Engineer: A leucine on a helix marks this nanobody's site on the sulfurtransferase TusD homolog from Aliivibrio fischeri.

The target: MSLVYGLVVNGPAYGSQASRKAFQFAEAVLAQGHSIKKVFFYQEGVLNASSLILPANDEVDITKQWQELALRHDIELETCVAAALRRGVIGEEEASQHQLKQHNLAVGFQQAGLGGLATALLKFDRVVQF

The starting nanobody: QVQLQESGGGLVQPGGSLRLSCAASGFTISDYVMNWVRQAPGEGREWVSSIIISLDSTYYADSVKGRFTIARDNVKNTLYLLMDSLKSDDTAVYYCARSNRLYIPRLEFYDSWGQGTQVTVSS

In silico complex, binder last:
């Protein structure tokens, strides 16, 4: 039986186990034939979506790992727009609206509000937070 | 306002070459997945090629690998499709399209499309 998952990632790319555990969970779920419709990055989790992260040579690039997973599977990567803006993760549209000359939201991540997330989560078979 | 405008189509003999252009406005092409899609007469839309500029990655349908090259000019905000060794099967309207999702095979995720440019390969 194939289940549809949603993941919520609250912890940052580095300095916490949250994103790494979420990614390992995602791989395991997909390997068992389930699907992940959405990965939503909230609170410190929005830092996973920065294109300006420069990991050390021997560190995993977790942002790229999420992007590569979404390339292979039909997974929507979303960041909470309010949480992202507060933490300096800014998409092109938001930069323009705020008259900023720079933006750093990595390709494939989309900004969204919490209202839409709450409604979407009711439709998944499983929701797991990290 | 997001706009995509294709150009460079035309009539060409088998074995010939063409370069298609897609001028983008209202957004920066390096922030999105950029795609070429074609539609032959009486057929559905067929994905041709994609580029993810920020990941330095290009992708091609099996039917065009080795013959077509996707390219871009970030300064002009313009996408290209360099088509070599053209065949009659390549006759189609070619569209430029944008996606904000990384999963390339799902054309319903393409949120902006150009009007298309006709390519005709015939003797």
């Amino acid at each position: 039986m194939s289940l549809v998952y949603g993941l919520v990632v609250n912890g940052p790319a580095y300095g916490s186990q949250a994103s790494r555990k979420a990614f390992q969970f995602a791989e395991a779920v997909l390997a068992q034939g389930h699907s992940i419709k959405k990965v939503f990055f909230y609170q410190e989790g929005v830092l996973n979506a920065s294109s300006l992260i420069l990991p050390a040579n021997d560190e995993v690039d977790i942002t790229k790992q999420w992007q590569e997973l979404a390339l292979r599977h039909d997974i929507e990567l979303e960041t909470c727009v309010a949480a992202a803006l507060r933490r300096g993760v800014i998409g092109e549209e938001e930069a323009s609206q705020h008259q900023l000359k720079q933006h750093n939201l990595a390709v494939g991540f989309q900004q969204a509000g919490l209202g839409g997330l709450a409604t979407a989560l009711l439709k998944f078979d499983r929701v797991v937070q990290f | 306002q997001v706009q995509l405008q294709e150009s460079g189509g035309g009539l060409v003999q088998p074995g010939g070459s063409l370069r298609l252009s897609c001028a983008a406005s209202g957004f920066t092409i390096s922030d999105y997945v950029m795609n070429w899609v074609r539609q032959a007469p009486g057929e559905g839309r067929e994905w041709v090629s994609s580029i993810i500029i920020s990941l330095d990655s290009t992708y091609y349908a099996d039917s065009v690998k080795g013959r077509f090259t996707i390219a871009r000019d970030n300064v002009k905000n313009t996408l290209y499709l360099l088509m070599d060794s053209l065949k009659s099967d390549d006759t189609a309207v070619y569209y430029c399209a944008r996606s904000n999702r990384l999963y390339i095979p799902r054309l319903e995720f393409y949120d902006s499309w150009g009007q298309g440019t006709q390519v005709t390969v015939s003797s």

Numbering is sequential along each chain, without an antibody scheme. How do they meet?

Analyst: Every structure and binding change here is computed, with no measurement to confirm it. That leucine, target Leu71, lies against binder Ile52 and Tyr59 from CDR2 and Leu102 from CDR3. CDR3 also surrounds target Asp74, while CDR1 faces target Glu92 and His103.

Engineer: Is the nanobody mutant Arg101Asn/Tyr103Gln predicted to strengthen or weaken binding?

Analyst: Predicted to strengthen it slightly, so both edits carry forward. In CDR3, Asn101 gives up arginine's salt bridge to target Asp74 and packing on Glu76. Tyr103 rests along target Arg72, His73 and Asp74, whereas Gln103 hydrogen-bonds to Asp74's side chain and backbone, which may offset the loss.

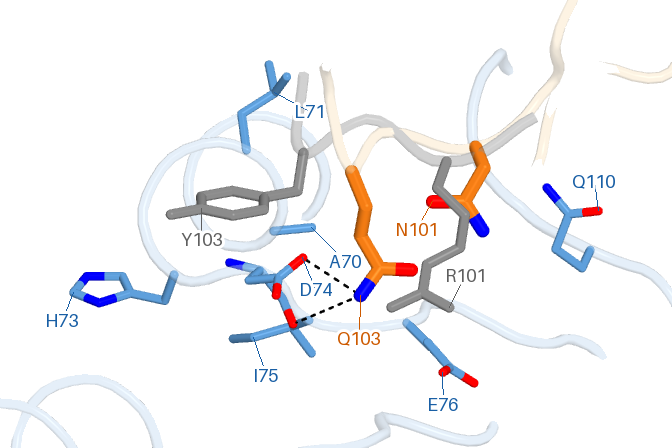
Arg101Asn/Tyr103Gln, with old side chains gray, new ones orange, and target residues including Asp74 and Glu76 blue. In every panel, a dashed line is a polar contact in that particular model; the text goes by what most predictions agree on, which may be fewer bonds.

Engineer: Is binding better after Asn100Gly/Gln103Thr, or not?

Analyst: Not better; predicted binding is about unchanged, so neither edit stays. Gly100 bonds to target Gly108 through its backbone, perhaps replacing asparagine's bond there. The shorter Thr103 still touches target Asp74 but loses its hydrogen bonds.

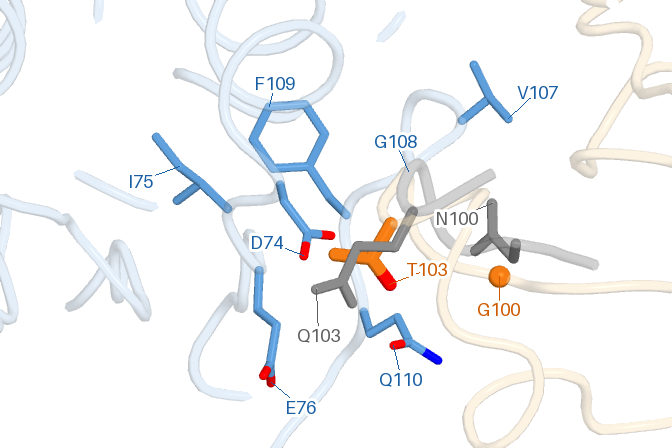
Asn100Gly/Gln103Thr beside target Asp74, Gly108 and Gln110.

Engineer: Phe27Asn/Ser30Ile: keep or toss, binding-wise?

Analyst: Either; predicted binding hardly moves, and the pair is left out. In CDR1, Phe27 only grazes target Glu92, while Asn27 hydrogen-bonds to Glu92 and His103. Binder Asp31 loses its hold on that histidine, possibly cancelling the gain. Ile30 makes no lasting contact.

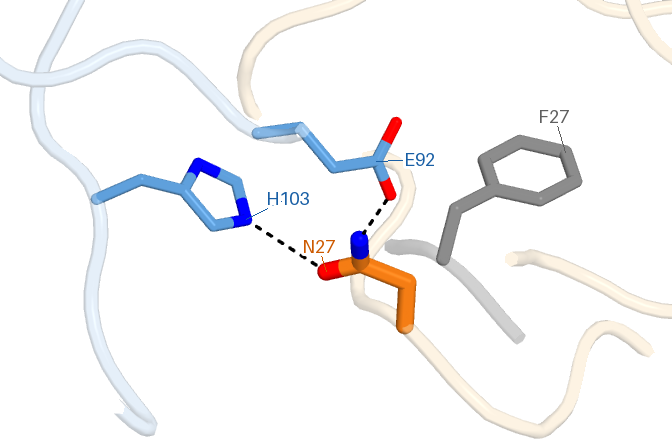
Phe27Asn with target Glu92 and His103.

Engineer: What verdict would you give Asn101His/Ile104Leu?

Analyst: Favourable; predicted binding goes up greatly, making this the best design so far. His101 lies against target Gln110, which asparagine scarcely reaches, and Leu104 retains isoleucine's contact with target Leu71. Binder Gln103 shifts its hydrogen bonding from target Asp74 to Ile75's backbone. The larger ring and different branching may seat CDR3 better, but neither edit can be credited alone.

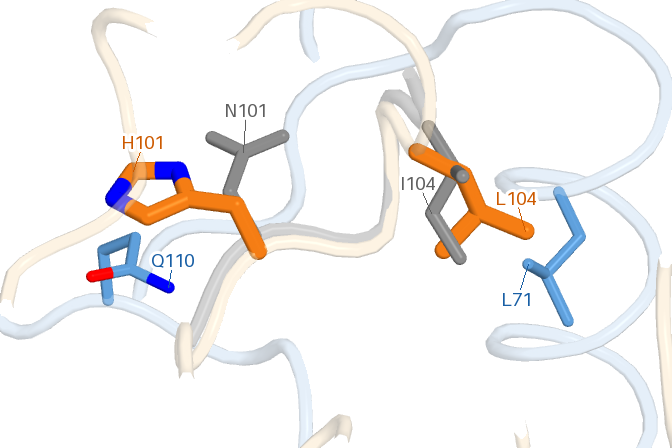
Asn101His/Ile104Leu with target Leu71 and Gln110.

Engineer: What's the verdict on Ser30Gly/Pro105Arg?

Analyst: Neutral in the prediction, so it isn't adopted. Neither original residue engages the target steadily, nor does Arg105, and Gly30 merely brushes target Val107. Binder Arg106 loses its salt bridge to target Asp74 without evident cost.

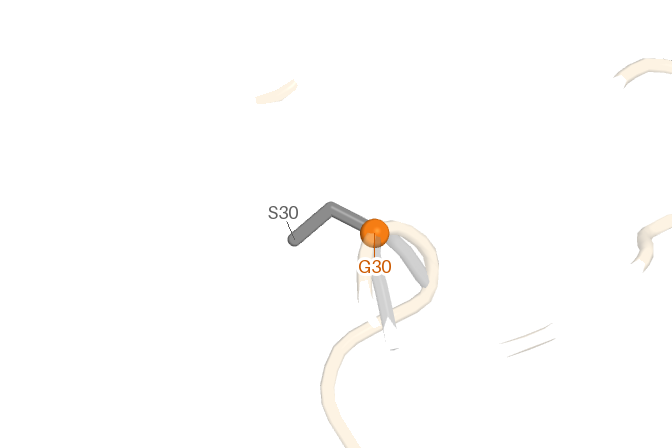
Ser30Gly, with no target residue near enough to draw.

Engineer: How would you characterise the impact of Val33Phe/Ile52Val on the bound state?

Analyst: It is predicted to be greatly destabilised, and the pair is dropped. Val33 in CDR1 sits at the edge of target Val107, and Ile52 covers target Leu71. Phenylalanine might crowd the interface while valine underfills it, but the mutant has no reliable pose to show this.

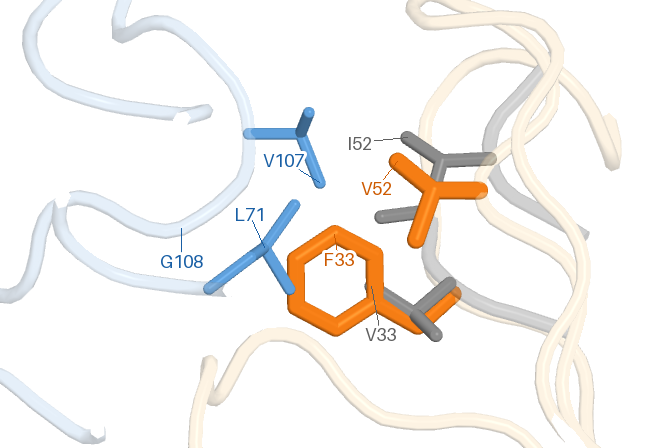
Val33Phe/Ile52Val near target Leu71, Val107 and Gly108.

Engineer: Is Pro105Arg/Phe109Leu predicted to strengthen or weaken binding?

Analyst: Neither; predicted binding stays about the same, and the design stands. Both CDR3 positions lack steady target contact before and after. Binder Arg106 again loses its bridge to target Asp74.

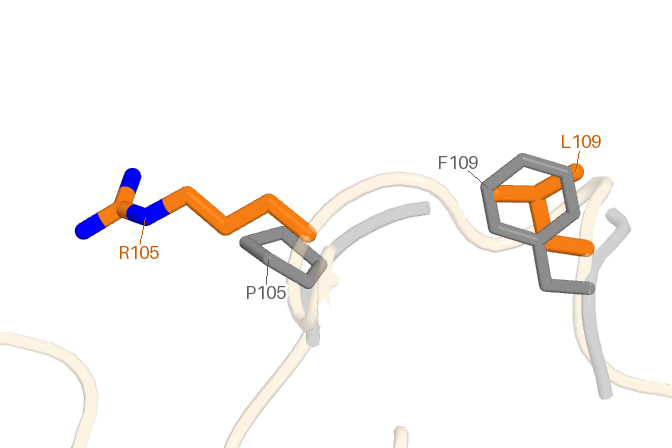
Pro105Arg/Phe109Leu, with no target residue in drawing range.

Engineer: Is binding better after Ser30Gly/Phe109Leu, or not?

Analyst: Not better; the prediction is essentially level, so neither is retained. Gly30 just reaches target Val107, and Leu109, like phenylalanine, has no steady partner. Binder Arg106 swaps target Asp74 for Glu76, suggesting either carboxylate can serve.

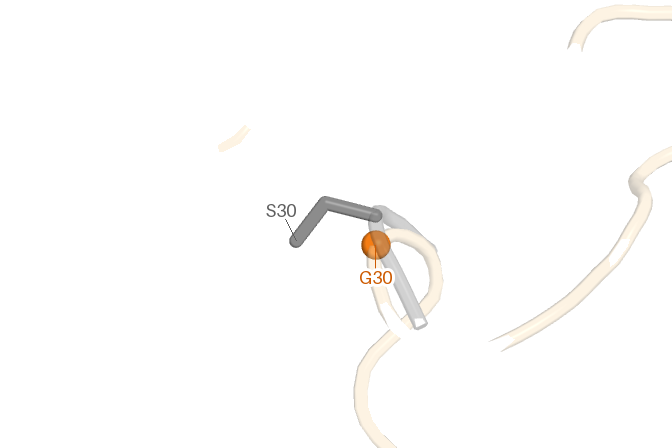
Ser30Gly, with no target residue close enough to appear.

Engineer: His101Arg/Phe109Tyr: keep or toss?

Analyst: Either; predicted binding is about unaffected, and the best design so far stands. Arg101 leans on target Gln110 as histidine does, perhaps because both have enough reach. Tyr109's added hydroxyl allows a hydrogen bond to target Glu76, without net benefit for the pair.

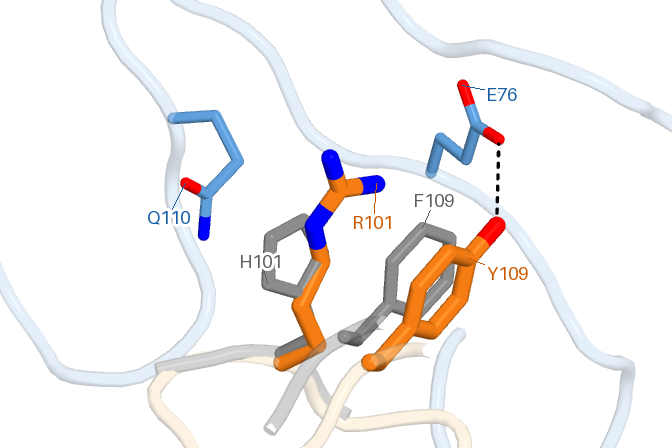
His101Arg/Phe109Tyr with target Glu76 and Gln110.

Engineer: What verdict would you give Ser54Phe/Leu55Tyr?

Analyst: Unfavourable; predicted binding falls steeply, so both are discarded. In CDR2, position 54 goes from grazing target Val107 to grazing Ser51. Tyr55 keeps leucine's contacts with target Lys64 and Gln67 and hydrogen-bonds to the latter. However, binder Ile52 and Leu104 come off target Leu71, suggesting the bulky rings prise that cluster apart.

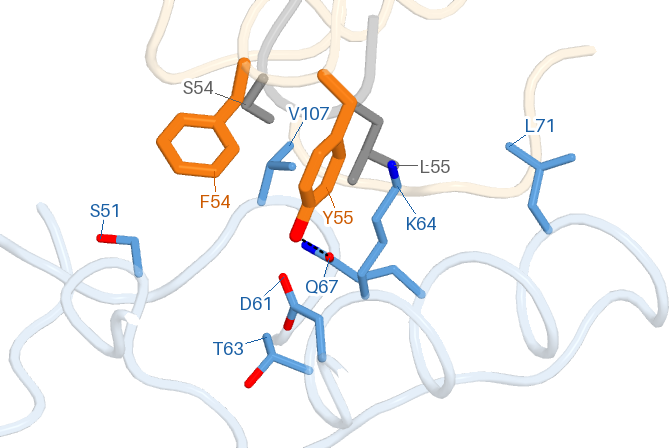
Ser54Phe/Leu55Tyr among target Ser51, Lys64, Gln67 and Leu71.

Engineer: What's the verdict on Tyr59Val/Leu102Asn?

Analyst: Unfavourable, with much weaker predicted binding, so it is set aside. Leu102 nestles among target Gln67, Ala70, Leu71 and Gly108. In a shifted pose, Asn102 retains only Gly108 of these and adds a backbone bond to target Phe109. Val59 keeps tyrosine's contact with target Leu71 and adds Arg72. Lost nonpolar packing at 102 is a plausible cause, though not isolated.

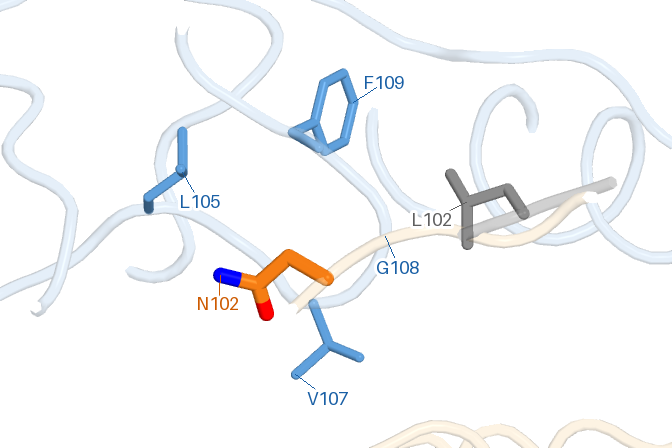
Leu102Asn near target Val107, Gly108 and Phe109, with the old binder laid onto the new pose.

Engineer: How does Leu55Glu/Leu102Asp affect the bound state?

Analyst: It is strongly destabilised in the prediction, so both leucines stay. They flank target Gln67, and carboxylates there would probably be costly to strip of water, even with target Lys64 nearby. The mutant's placement is too uncertain to assign contacts.

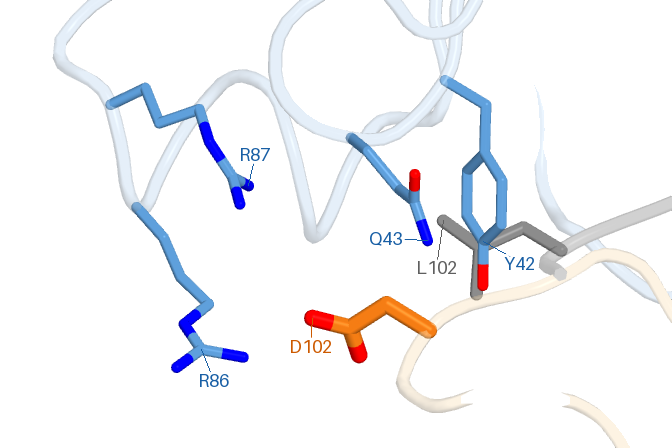
Leu102Asp near target Tyr42, Gln43, Arg86 and Arg87, with the old binder overlaid on the new pose.

Engineer: Is Ile52Glu/Arg106Met predicted to strengthen or weaken binding?

Analyst: Predicted to weaken it greatly, and it is rejected. Glutamate puts charge where Ile52 meets nonpolar target Leu71. Methionine cannot make Arg106's salt bridge to target Asp74, though it removes a like charge near target Lys37. With no dependable pose, either explanation is an inference.

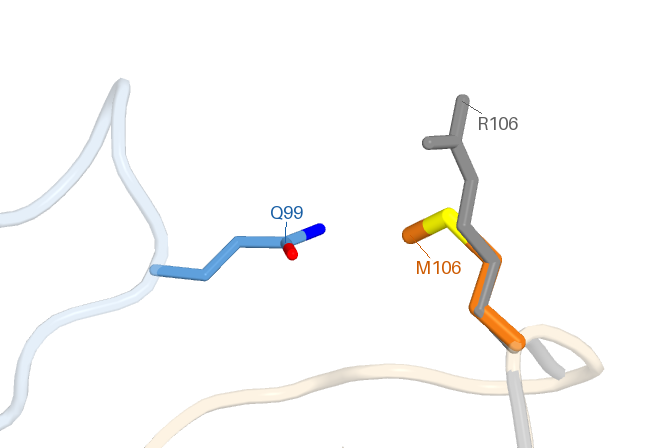
Arg106Met near target Gln99, with the old binder superimposed on the new pose.

Engineer: Is binding better after Tyr32Arg/Asn100Tyr, or not?

Analyst: Not. It's predicted to be far worse, so neither stays. In CDR1, Arg32 replaces tyrosine's packing and hydrogen bond on target Glu92 with a salt bridge. Tyr100 also bonds to that glutamate and holds target Gly108 by its backbone, but loses Asn100's bond to target Gln110. These exchanges don't readily explain so large a drop.

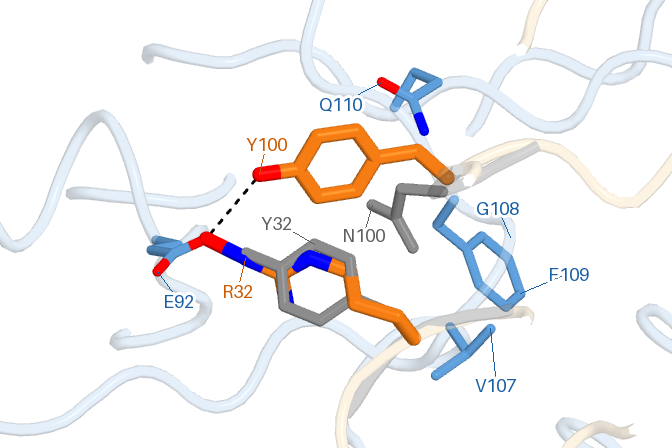
Tyr32Arg/Asn100Tyr with target Glu92, Gly108 and Gln110.

Engineer: Arg98Thr/Leu102Tyr: keep or toss?

Analyst: Toss; predicted binding worsens sharply, and no trustworthy pose emerges. Arg98 in CDR3 only skims target Glu92, whereas Leu102 fits between the target's helix and Gly108. Tyrosine may be too large there, although losing arginine could also disturb the loop.

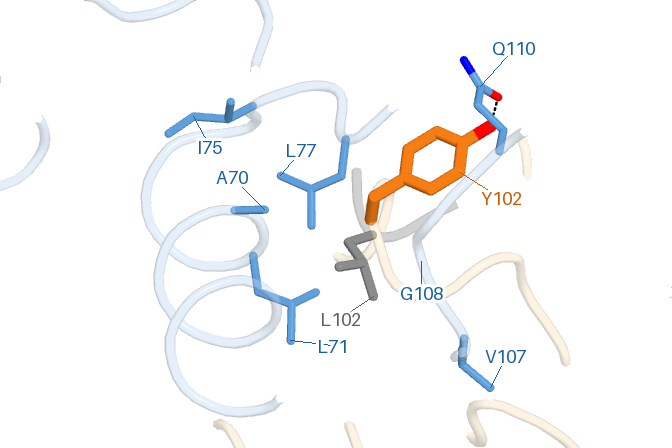
Leu102Tyr among target Ala70, Leu71, Ile75 and Gly108.

Engineer: What verdict would you give His101Ala/Leu102Asn?

Analyst: Unfavourable; predicted binding goes far down, and the pair is dropped. The new contacts are uncertain. Alanine probably lacks histidine's reach to target Gln110, and polar asparagine seems a poor substitute for leucine against target Ala70 and Leu71.

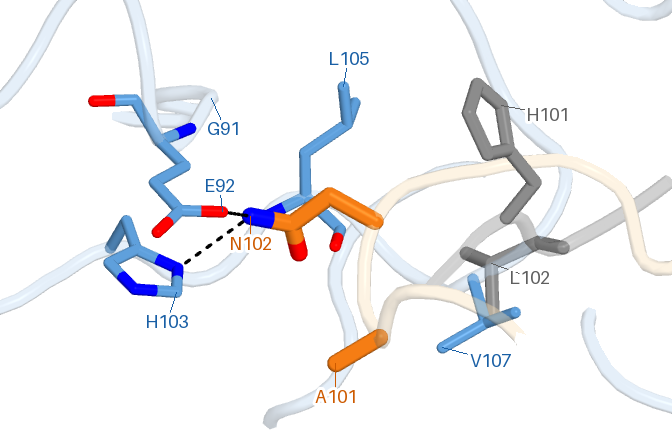
His101Ala/Leu102Asn near target Glu92, His103 and Val107, with the old binder laid onto the new pose.

Engineer: What's the verdict on Ile52Leu/Gln103Lys?

Analyst: Unfavourable, with weaker predicted binding, so it isn't kept. Lys103 trades glutamine's bond to target Ile75's backbone for a salt bridge with Asp74, but approaches the positive target Lys37. Leu52 loses most of isoleucine's contact with target Leu71, and binder His101 and Leu104 lose their packing. These costs may outweigh the new charge pair.

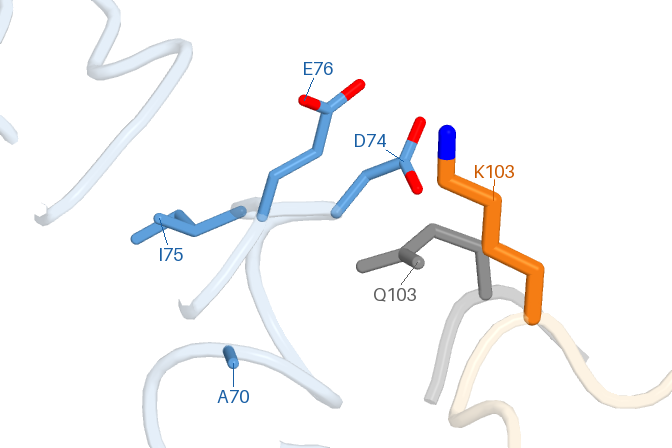
Gln103Lys beside target Asp74, Ile75 and Glu76.

Engineer: How would you characterise the impact of Ser99Thr/Phe109Leu on the bound state?

Analyst: It is predicted to be slightly stabilised, and both edits carry forward. Neither CDR3 position touches the target consistently, before or after, so the contacts don't explain the gain.

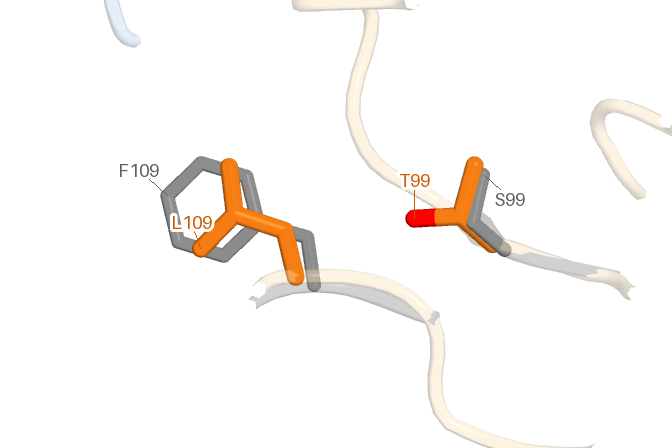
Ser99Thr/Phe109Leu, with no target residue near enough to show.

Engineer: Which design is best overall?

Analyst: The one carrying Ser99Thr/Arg101His/Tyr103Gln/Ile104Leu/Phe109Leu, predicted to bind far better than the start, with a confidently modelled interface.

Its sequence: QVQLQESGGGLVQPGGSLRLSCAASGFTISDYVMNWVRQAPGEGREWVSSIIISLDSTYYADSVKGRFTIARDNVKNTLYLLMDSLKSDDTAVYYCARTNHLQLPRLELYDSWGQGTQVTVSS

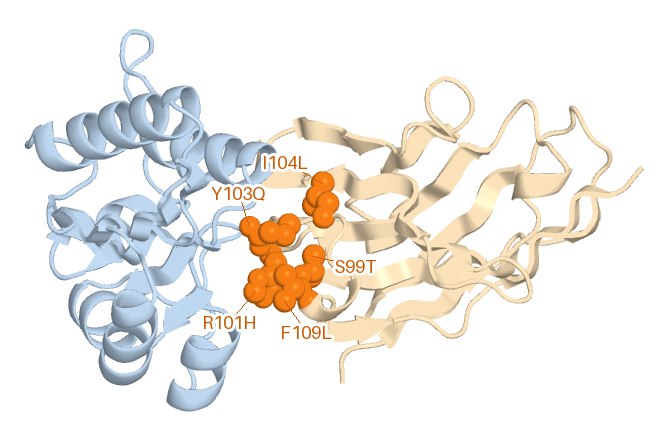
The whole final complex, target pale blue and binder pale orange, with side chains that differ from the start as orange spheres.

Engineer: What does this target want from a binder?

Analyst: The predictions favour closely fitted hydrophobic side chains on the target's helix: binder Ile52, Tyr59, Leu102 and Leu104 around target Leu71, and binder Leu55 against target Lys64 and Gln67.

Around that core they favour polar partners. Binder Asp31 and Tyr32 hydrogen-bond to target His103 and Glu92, respectively. Binder Asn100 bonds to target Gly108 and Gln110, and binder position 101 suits a side chain reaching that glutamine, such as histidine. Binder Gln103 bonds to target Ile75's backbone. Binder Arg106 pairs with target Asp74, though that bridge appears dispensable.

They disfavour charge, polarity or extra bulk at binder 102, replacing Ile52, aromatic rings at 54 and 55 together, and Tyr32Arg/Asn100Tyr. Since the edits come in pairs, individual blame remains uncertain. Still, wherever packing on target Leu71 is lost, new hydrogen bonds or salt bridges fail to rescue predicted binding.